The target is a CUB domain of human cubilin.

Target sequence: CGGELSGATGSFSSPGFPNRYPPNKECIWYIRTDPGSSIQLTIHDFDVEYHSRCNFDVLEIYGGPDFHSPRIAQLCTQRSPENPMQVSSTGNELAIRFKTDLSINGRGFNASWQAV

Starting nanobody (VHH), numbered sequentially along the chain: EVQLLESGGGEVQPGGSLRLSCAASGFTFSDYLMSWYRQAPGKQREWVSVILTFGGTFYAESVKGRFTISRDNAKNTLYLQMSSLRAEDTAVYYCAAFDTTPRGGKALYYIGNYYWGQGTLVTVKP

A model of the two together, with the target as the first chain:
């Protein structure tokens, strides 16, 4: 799971989506679009185990090329509503990490992105 | 006001085809991300497909290769061409529109508004 993603649009998902995601995983995606663009990331479905302060299963989005960049979202809701969640960057790069713990898991997530 | 009106549902035999349509009004259609969702009896609503404002298309794994999403911005209409239908495709299919207008000058996280249609029933006979 994870990888380097480029281009004006694309998609990625948690491993096994829409089936339950595996425990003890850390998936990392790097998204890069053309210089001068920004990125709209839409999460179409999000079913990740909720715990207070997102200490277990979590999807994190950083507004830059790595995890030293500012974190612009930390997502760990118990179950995605049918409504999408959107993250907008100011630059052309995102670093994304999906980390799972040992026990309870949901269906995970599916996301797409477009350069703007 | 935003309106989404689905049509094209019905009964079909396994392996058959249907084309769903969603007529949209009350917004600038070309500026919206458009999606199909479905809900089978007793199950959660699940995402099926999306078409982005720039034309990119993405599909749930369960329908990839069998369903094709498209849009006609001149007619303000979203389509879902379904083929090789299976019993598990039986569901109410919903058209959905999402406003992708950026908010502010910094990166933001938010839960946006989806506008939903009334749904159209697709039944694939056993």

All structures and binding outcomes here are computed predictions, not experimental measurements.

The first candidate carries Phe54Asp/Tyr110Thr/Tyr114Asp, and its predicted interaction with the target suffers greatly relative to the starting design. In that design, binder Phe54 rests on target Gln114 and Val116, binder Tyr110 hydrogen-bonds to and lies against target Gln86, and binder Tyr114 covers target Asn83 and Pro84. With all three rings gone, the nanobody cannot be placed reliably, and no single substitution can be blamed. The starting design remains the current lead.

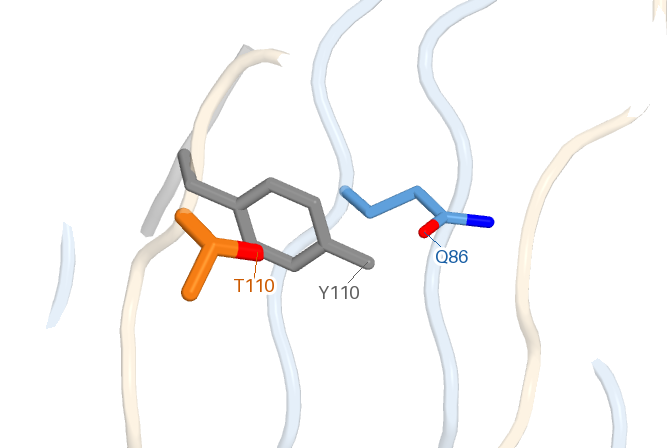
Tyr110Thr beside target Gln86, with the old side chain in gray, the new one in orange and the target in blue. The close-ups each come from a single predicted structure, whose polar contacts are dashed; the text counts only contacts that most of the models share.

With Thr53Phe, predicted engagement with the target fades sharply. Thr53, in the binder's CDR2, forms a hydrogen bond to target Gln114 in the current lead. A phenyl ring cannot replace a hydroxyl in such a bond and needs much more room. Either could matter, but the candidate's pose is too uncertain to tell.

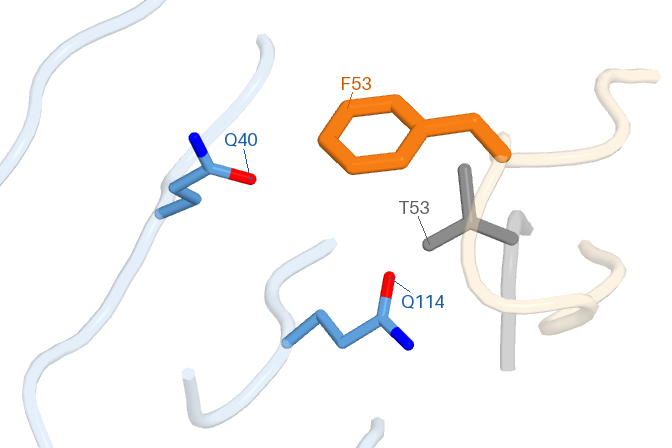
Thr53Phe with target Gln40 and Gln114.

Relative to the current lead, Gly112Lys makes the computed interaction weaker. Binder Gly112, in CDR3, pairs its backbone with that of target Pro84. The candidate has no dependable pose, so it is only an inference that adding a side chain hinders this close approach of the two chains.

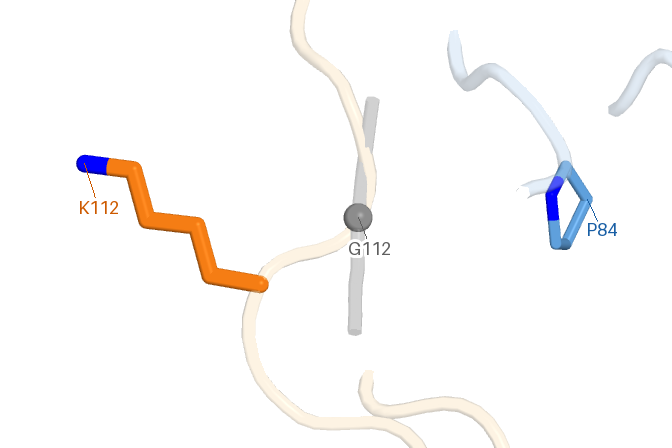
Gly112Lys next to target Pro84.

Modeling suggests that Thr53Leu/Pro102Ser/Ala107Ser loosens binding considerably. In the current lead, binder Thr53 bonds to target Gln114, while binder Pro102 grazes target Gln40 and binder Ala107 leans on target Ile72. No trustworthy arrangement emerges for the candidate. Like Thr53Phe, it loses the hydroxyl at position 53, a plausible common cause, though the two serines may contribute.

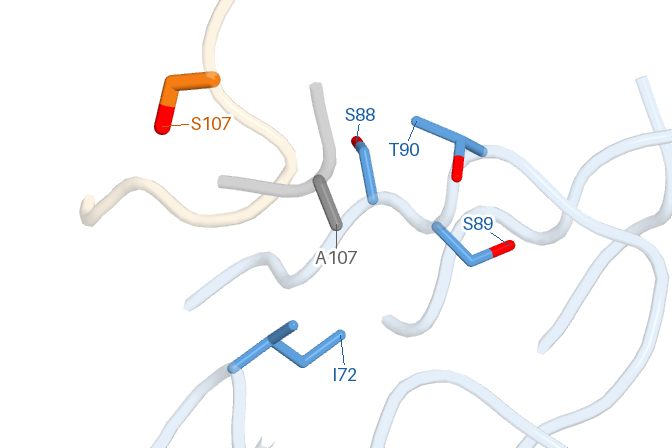
Ala107Ser, with the candidate laid onto the earlier design's pose, near target Ile72, Ser88, Ser89 and Thr90.

The Phe54Asn candidate's predicted affinity is higher than that of the current lead. The binder's phenylalanine lies against target Gln114 and Val116. Asparagine gives up Val116 but stays against Gln114 and adds a hydrogen bond to it through its own backbone. Elsewhere, binder Tyr114 gains a hydrogen bond to target His44. A smaller, polar residue may let CDR2 settle more comfortably beside the glutamine. This candidate becomes the current lead.

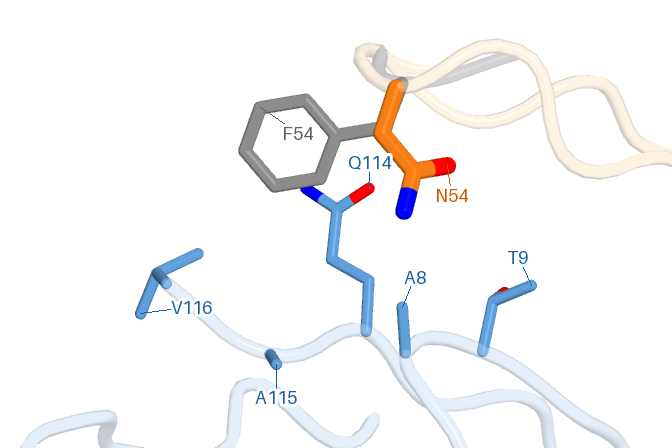
Phe54Asn among target Ala8, Thr9, Gln114, Ala115 and Val116.

For Thr100Tyr, the computed verdict is that binding is destabilized. Binder Thr100, in CDR3, makes a backbone hydrogen bond to target Gln40. Tyrosine trades this for packing against target Gln40 and Gln86, and the recently gained bonds from binder Asn54 and Tyr114 both disappear. The large ring may shift the nanobody enough to disturb other parts of the interface.

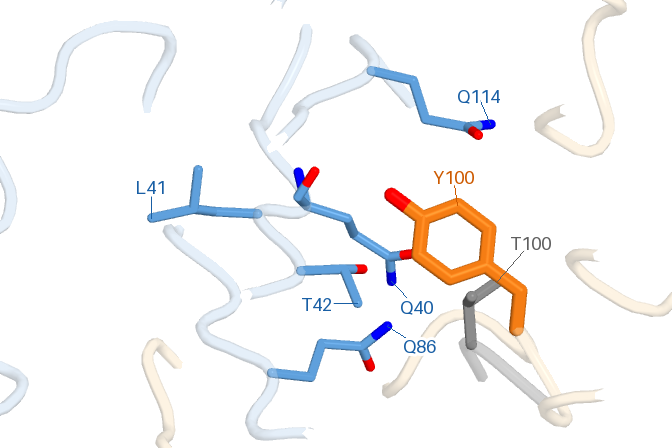
Thr100Tyr with target Gln40, Leu41, Thr42, Gln86 and Gln114.

The predicted interaction between the target and the Val50Thr candidate suffers. Both side chains at this CDR2 position sit against target His44, but the candidate lacks the backbone bond from binder Asn54 to target Gln114. Threonine is nearly the same shape as valine, with a hydroxyl replacing one methyl group, which suggests that the histidine is better served by fuller nonpolar cover.

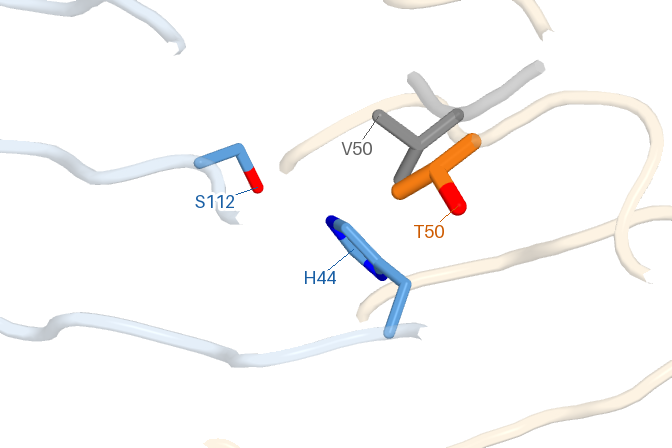
Val50Thr beside target His44 and Ser112.

With Thr100Leu, engagement with the target is expected to fade. Leucine keeps the backbone hydrogen bond to target Gln40 and adds side-chain contact with it, yet binder Asn54 again loses its bond to target Gln114. As with tyrosine, more packing brings no benefit, perhaps because a larger hydrophobic group fits poorly among the target's glutamines.

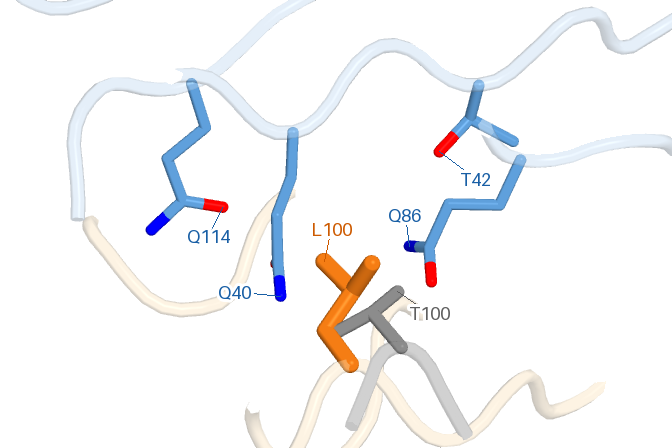
Thr100Leu with target Gln40, Thr42, Gln86 and Gln114.

Compared with the current lead, Leu33Ile/Val50Ala/Tyr109Phe makes the modeled interaction weaker. Binder Leu33, in CDR1, contacts target Thr42 and His44, whereas isoleucine only brushes Thr42. Alanine at binder position 50 hardly reaches His44. Binder Phe109 retains the tyrosine's contacts with target Ala73, Leu75 and Met85 but loses Val87, and the bond from binder Tyr114 to His44 also goes. Packing thins at all three sites, so the cost cannot be assigned to one.

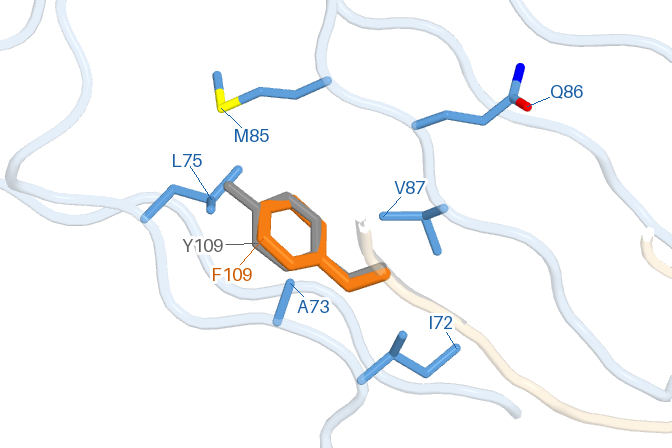
Tyr109Phe with target Ile72, Ala73, Leu75, Met85, Gln86 and Val87.

The modeled complex suggests that Thr100Asp loosens binding. Aspartate preserves the backbone bond to target Gln40 and adds hydrogen bonds to target Gln40, Gln86 and Gln114, so the contacts do not explain the result. One possibility is that neutral partners repay too little of the cost of taking a charge out of water. Threonine, small and uncharged, stays at this position.

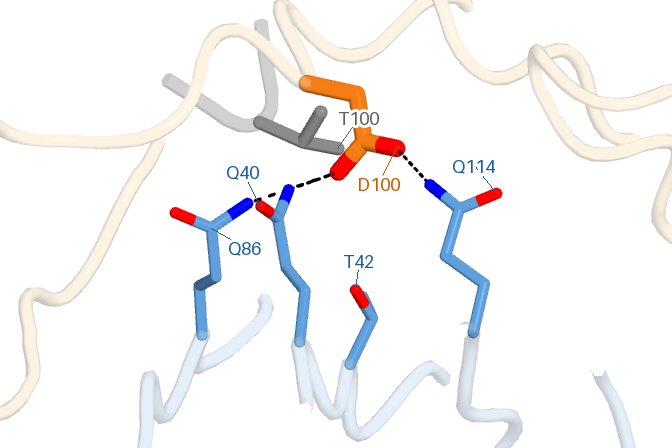
Thr100Asp among target Gln40, Thr42, Gln86 and Gln114.

The predicted affinity of Leu33Thr/Tyr109Trp/Tyr114Trp seems about the same as that of the current lead. Binder Thr33 loses the leucine's contacts with target Thr42 and His44 and only skims target Gln114, while binder Trp109 rests on target Val87 alone. Binder Trp114 exchanges the tyrosine's bond to His44 for one to the backbone of target Pro84, and lies against Asn83 and Pro84.

Elsewhere, binder Trp116 gains a bond to target Asn83, but binder Asn54 and Gly112 lose backbone bonds and binder Phe98 leaves target Pro84. Gains and losses may be cancelling, and the candidate is not carried forward.

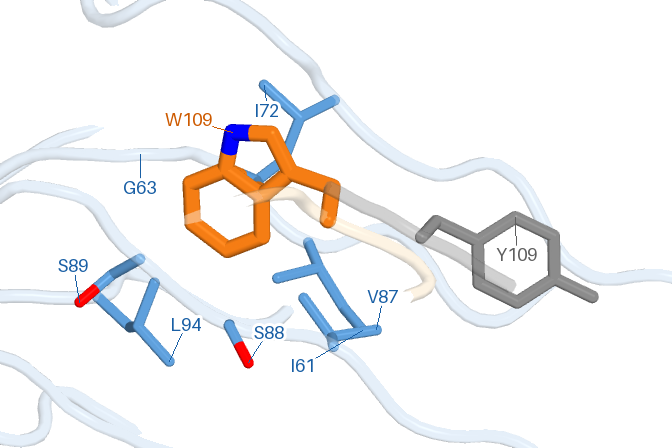
Tyr109Trp with nearby target residues, including Ile72, Val87, Ser88 and Ser89.

Gly105Phe is computed to be roughly neutral for binding. Binder Gly105, in CDR3, has only a glancing contact with target Thr90, and phenylalanine finds no lasting partner on the target. The ring probably lies outside the interface, where extra hydrophobic surface has little to offer. The current lead is unchanged.

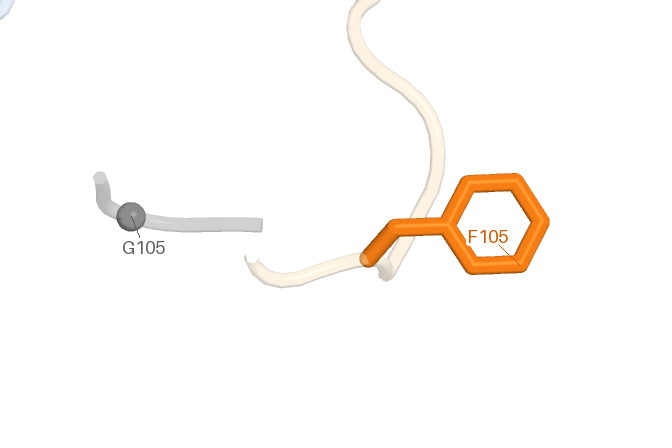
Gly105Phe, with the old binder laid onto the new pose and no target residue close enough to draw.

With Leu33Arg, the predicted interaction suffers severely. The substitution puts a long, charged side chain where the binder's leucine covers target Thr42 and His44, and no reliable complex results. Arginine may be too large or too costly to bury here. Polarity alone is a less likely cause, since threonine at this position is tolerated alongside other substitutions.

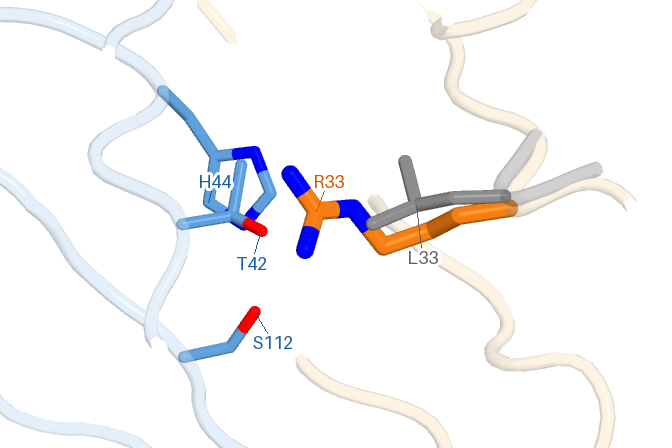
Leu33Arg, laid onto the earlier design's pose, near target Thr42, His44 and Ser112.

The Tyr110Pro candidate's predicted engagement remains about steady. Binder Tyr110 holds target Gln86 through backbone pairing, a further hydrogen bond and packing. Proline, which has no backbone NH to donate, keeps no consistent target contact. The backbone bonds from binder Leu108 to target Ser88 and from binder Asn54 to target Gln114 also go, as does contact between binder Leu33 and target His44. These losses leave the neutral outcome unexplained, and the current lead keeps its tyrosine.

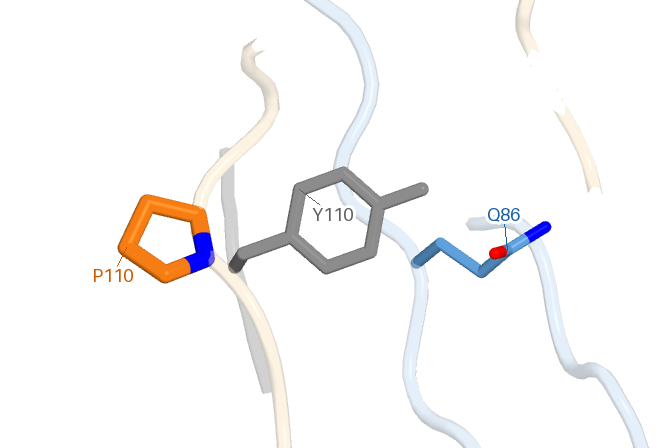
Tyr110Pro beside target Gln86.

Relative to the current lead, Tyr109Trp alone makes the predicted interaction much stronger. The binder's tyrosine lies on a hydrophobic patch formed by target Ala73, Leu75, Met85 and Val87. Tryptophan gives up Met85, keeps the others and reaches target Ile72. Its broader ring probably covers the patch better, even though binder Leu33 and Tyr114 lose their contacts with target His44. The companion substitutions in the earlier Trp109 candidate apparently mask this benefit. Tyr109Trp joins Phe54Asn in the current lead.

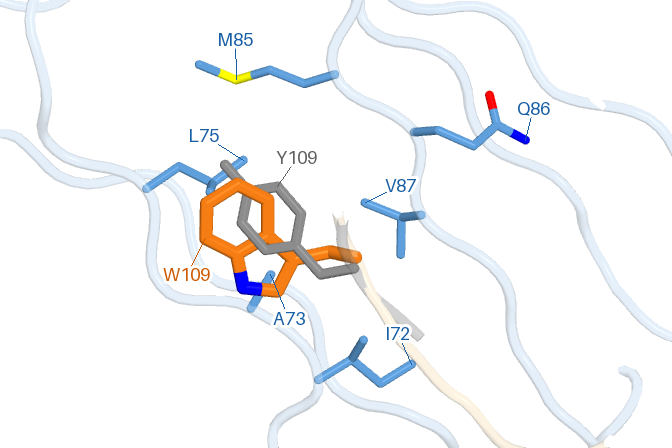
Tyr109Trp with target Ile72, Ala73, Leu75, Met85, Gln86 and Val87.

The modeled complex suggests that Ala107Pro/Tyr110Arg/Gly112Ala loosens binding. Binder Pro107 stays on target Ile72 and swaps Ser89 for Thr90. Binder Arg110 keeps the backbone pairing and packing with target Gln86 and adds a hydrogen bond. Binder Ala112 still pairs with target Pro84 and now presses against it, but lacks the backbone bond that glycine makes to target Asn83 in the current lead.

Although binder Trp109 picks up target Met85, binder Asn54, Thr100 and Asn113 lose bonds to target Gln114, Gln40 and Asn83, respectively. Crowding at position 112 would fit the lysine result, but this candidate does not isolate it.

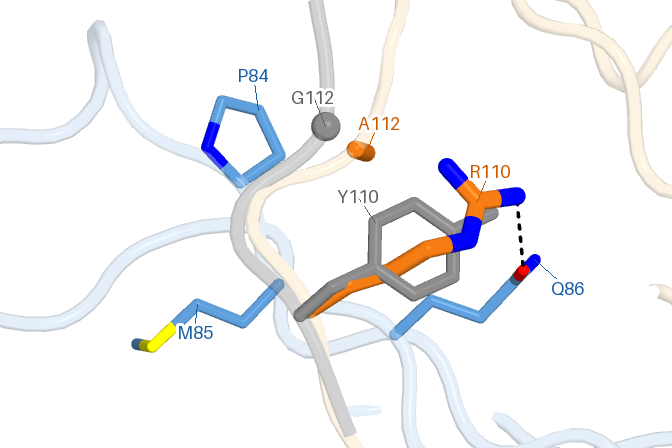
Tyr110Arg and Gly112Ala along target Pro84, Met85 and Gln86.

The computed affinity of Leu52His/Thr101Arg/Ala107Pro is higher than that of the current lead. Binder Leu52, in CDR2, touches only target Gln114, whereas histidine lies along target Ser112, Trp113 and Gln114 and hydrogen-bonds to the serine. Binder position 101 just grazes target Gln40 before and after, and binder Pro107 retains only a light touch on target Ile72. Binder Arg45 gains contact with target Glu82, while binder Phe98 leaves target Thr42. The contacts point to His52 as the likeliest contributor, though it is not tested alone. All three substitutions enter the current lead.

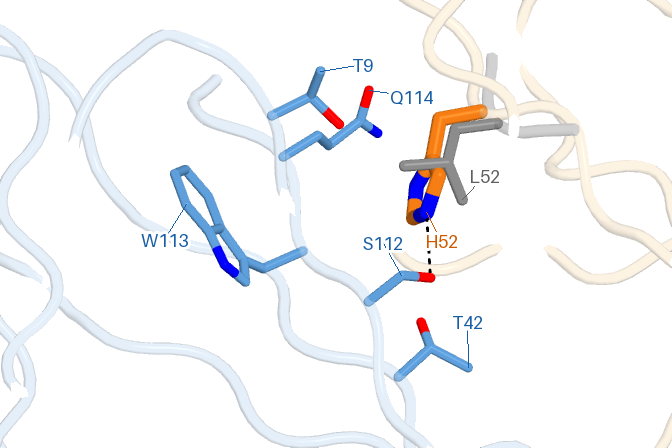
Leu52His with target Thr9, Thr42, Ser112, Trp113 and Gln114.

For Gly112Trp, the predicted verdict is a large destabilization of binding. The binder's glycine makes backbone bonds to target Asn83 and Pro84, while tryptophan holds no stable target contact. Binder Trp47, His52 and Trp116 gain contacts, but binder Asn54 loses its bond to target Gln114 and binder Thr100 loses its hold on target Gln40 and Gln86. Together with the lysine and alanine candidates, this suggests that the site needs glycine's small size or backbone flexibility.

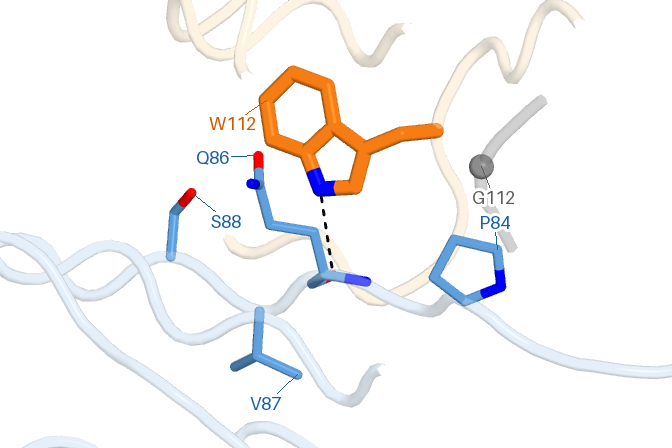
Gly112Trp with target Pro84, Gln86, Val87 and Ser88.

The best design overall carries Leu52His/Phe54Asn/Thr101Arg/Ala107Pro/Tyr109Trp. Its predicted binding ranks far above that of the starting design, and its interface is modeled with confidence.

Final sequence: EVQLLESGGGEVQPGGSLRLSCAASGFTFSDYLMSWYRQAPGKQREWVSVIHTNGGTFYAESVKGRFTISRDNAKNTLYLQMSSLRAEDTAVYYCAAFDTRPRGGKPLWYIGNYYWGQGTLVTVKP

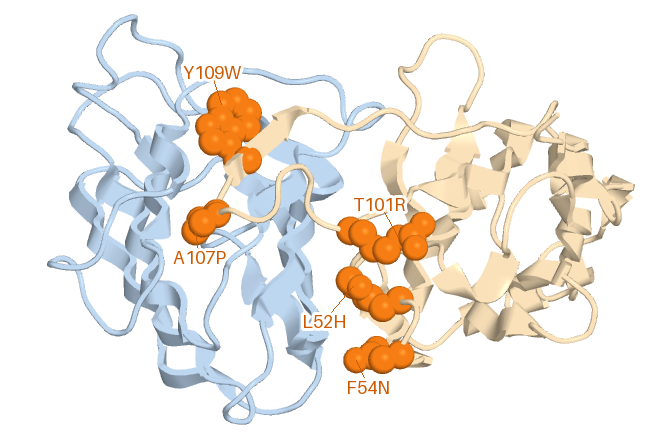
The whole final complex, with the target in pale blue, the binder in pale orange and the side chains that differ from the start as orange spheres.

Against this target, the predictions favor a CDR3 that pairs backbone to backbone, with binder Leu108, Tyr110 and Gly112 meeting target Ser88, Gln86 and Pro84. Position 112 does best as glycine, while position 110 appears more forgiving. The clearest side-chain preference is for a large aromatic, tryptophan, at binder position 109, over target Ile72, Ala73, Leu75 and Val87.

Around target Ser112 and Gln114, the predictions favor binder residues that can hydrogen-bond: Thr53, Asn54 and probably His52. Small, neutral Thr100 suits target Gln40 and Gln86, and nonpolar Leu33 and Val50 suit target Thr42 and His44. Binder Trp47, Phe58, Phe98, Tyr114 and Trp116 supply aromatic packing, and binder Arg45 forms a salt bridge with target Glu82, though none of these is varied on its own.

The predictions disfavor a side chain at binder position 112, bulky hydrophobic residues at 53, bulk or negative charge at 100, arginine at 33 and threonine at 50. Added contacts at one site are an unreliable guide, since several lower-ranked candidates gain them while losing hydrogen bonds elsewhere.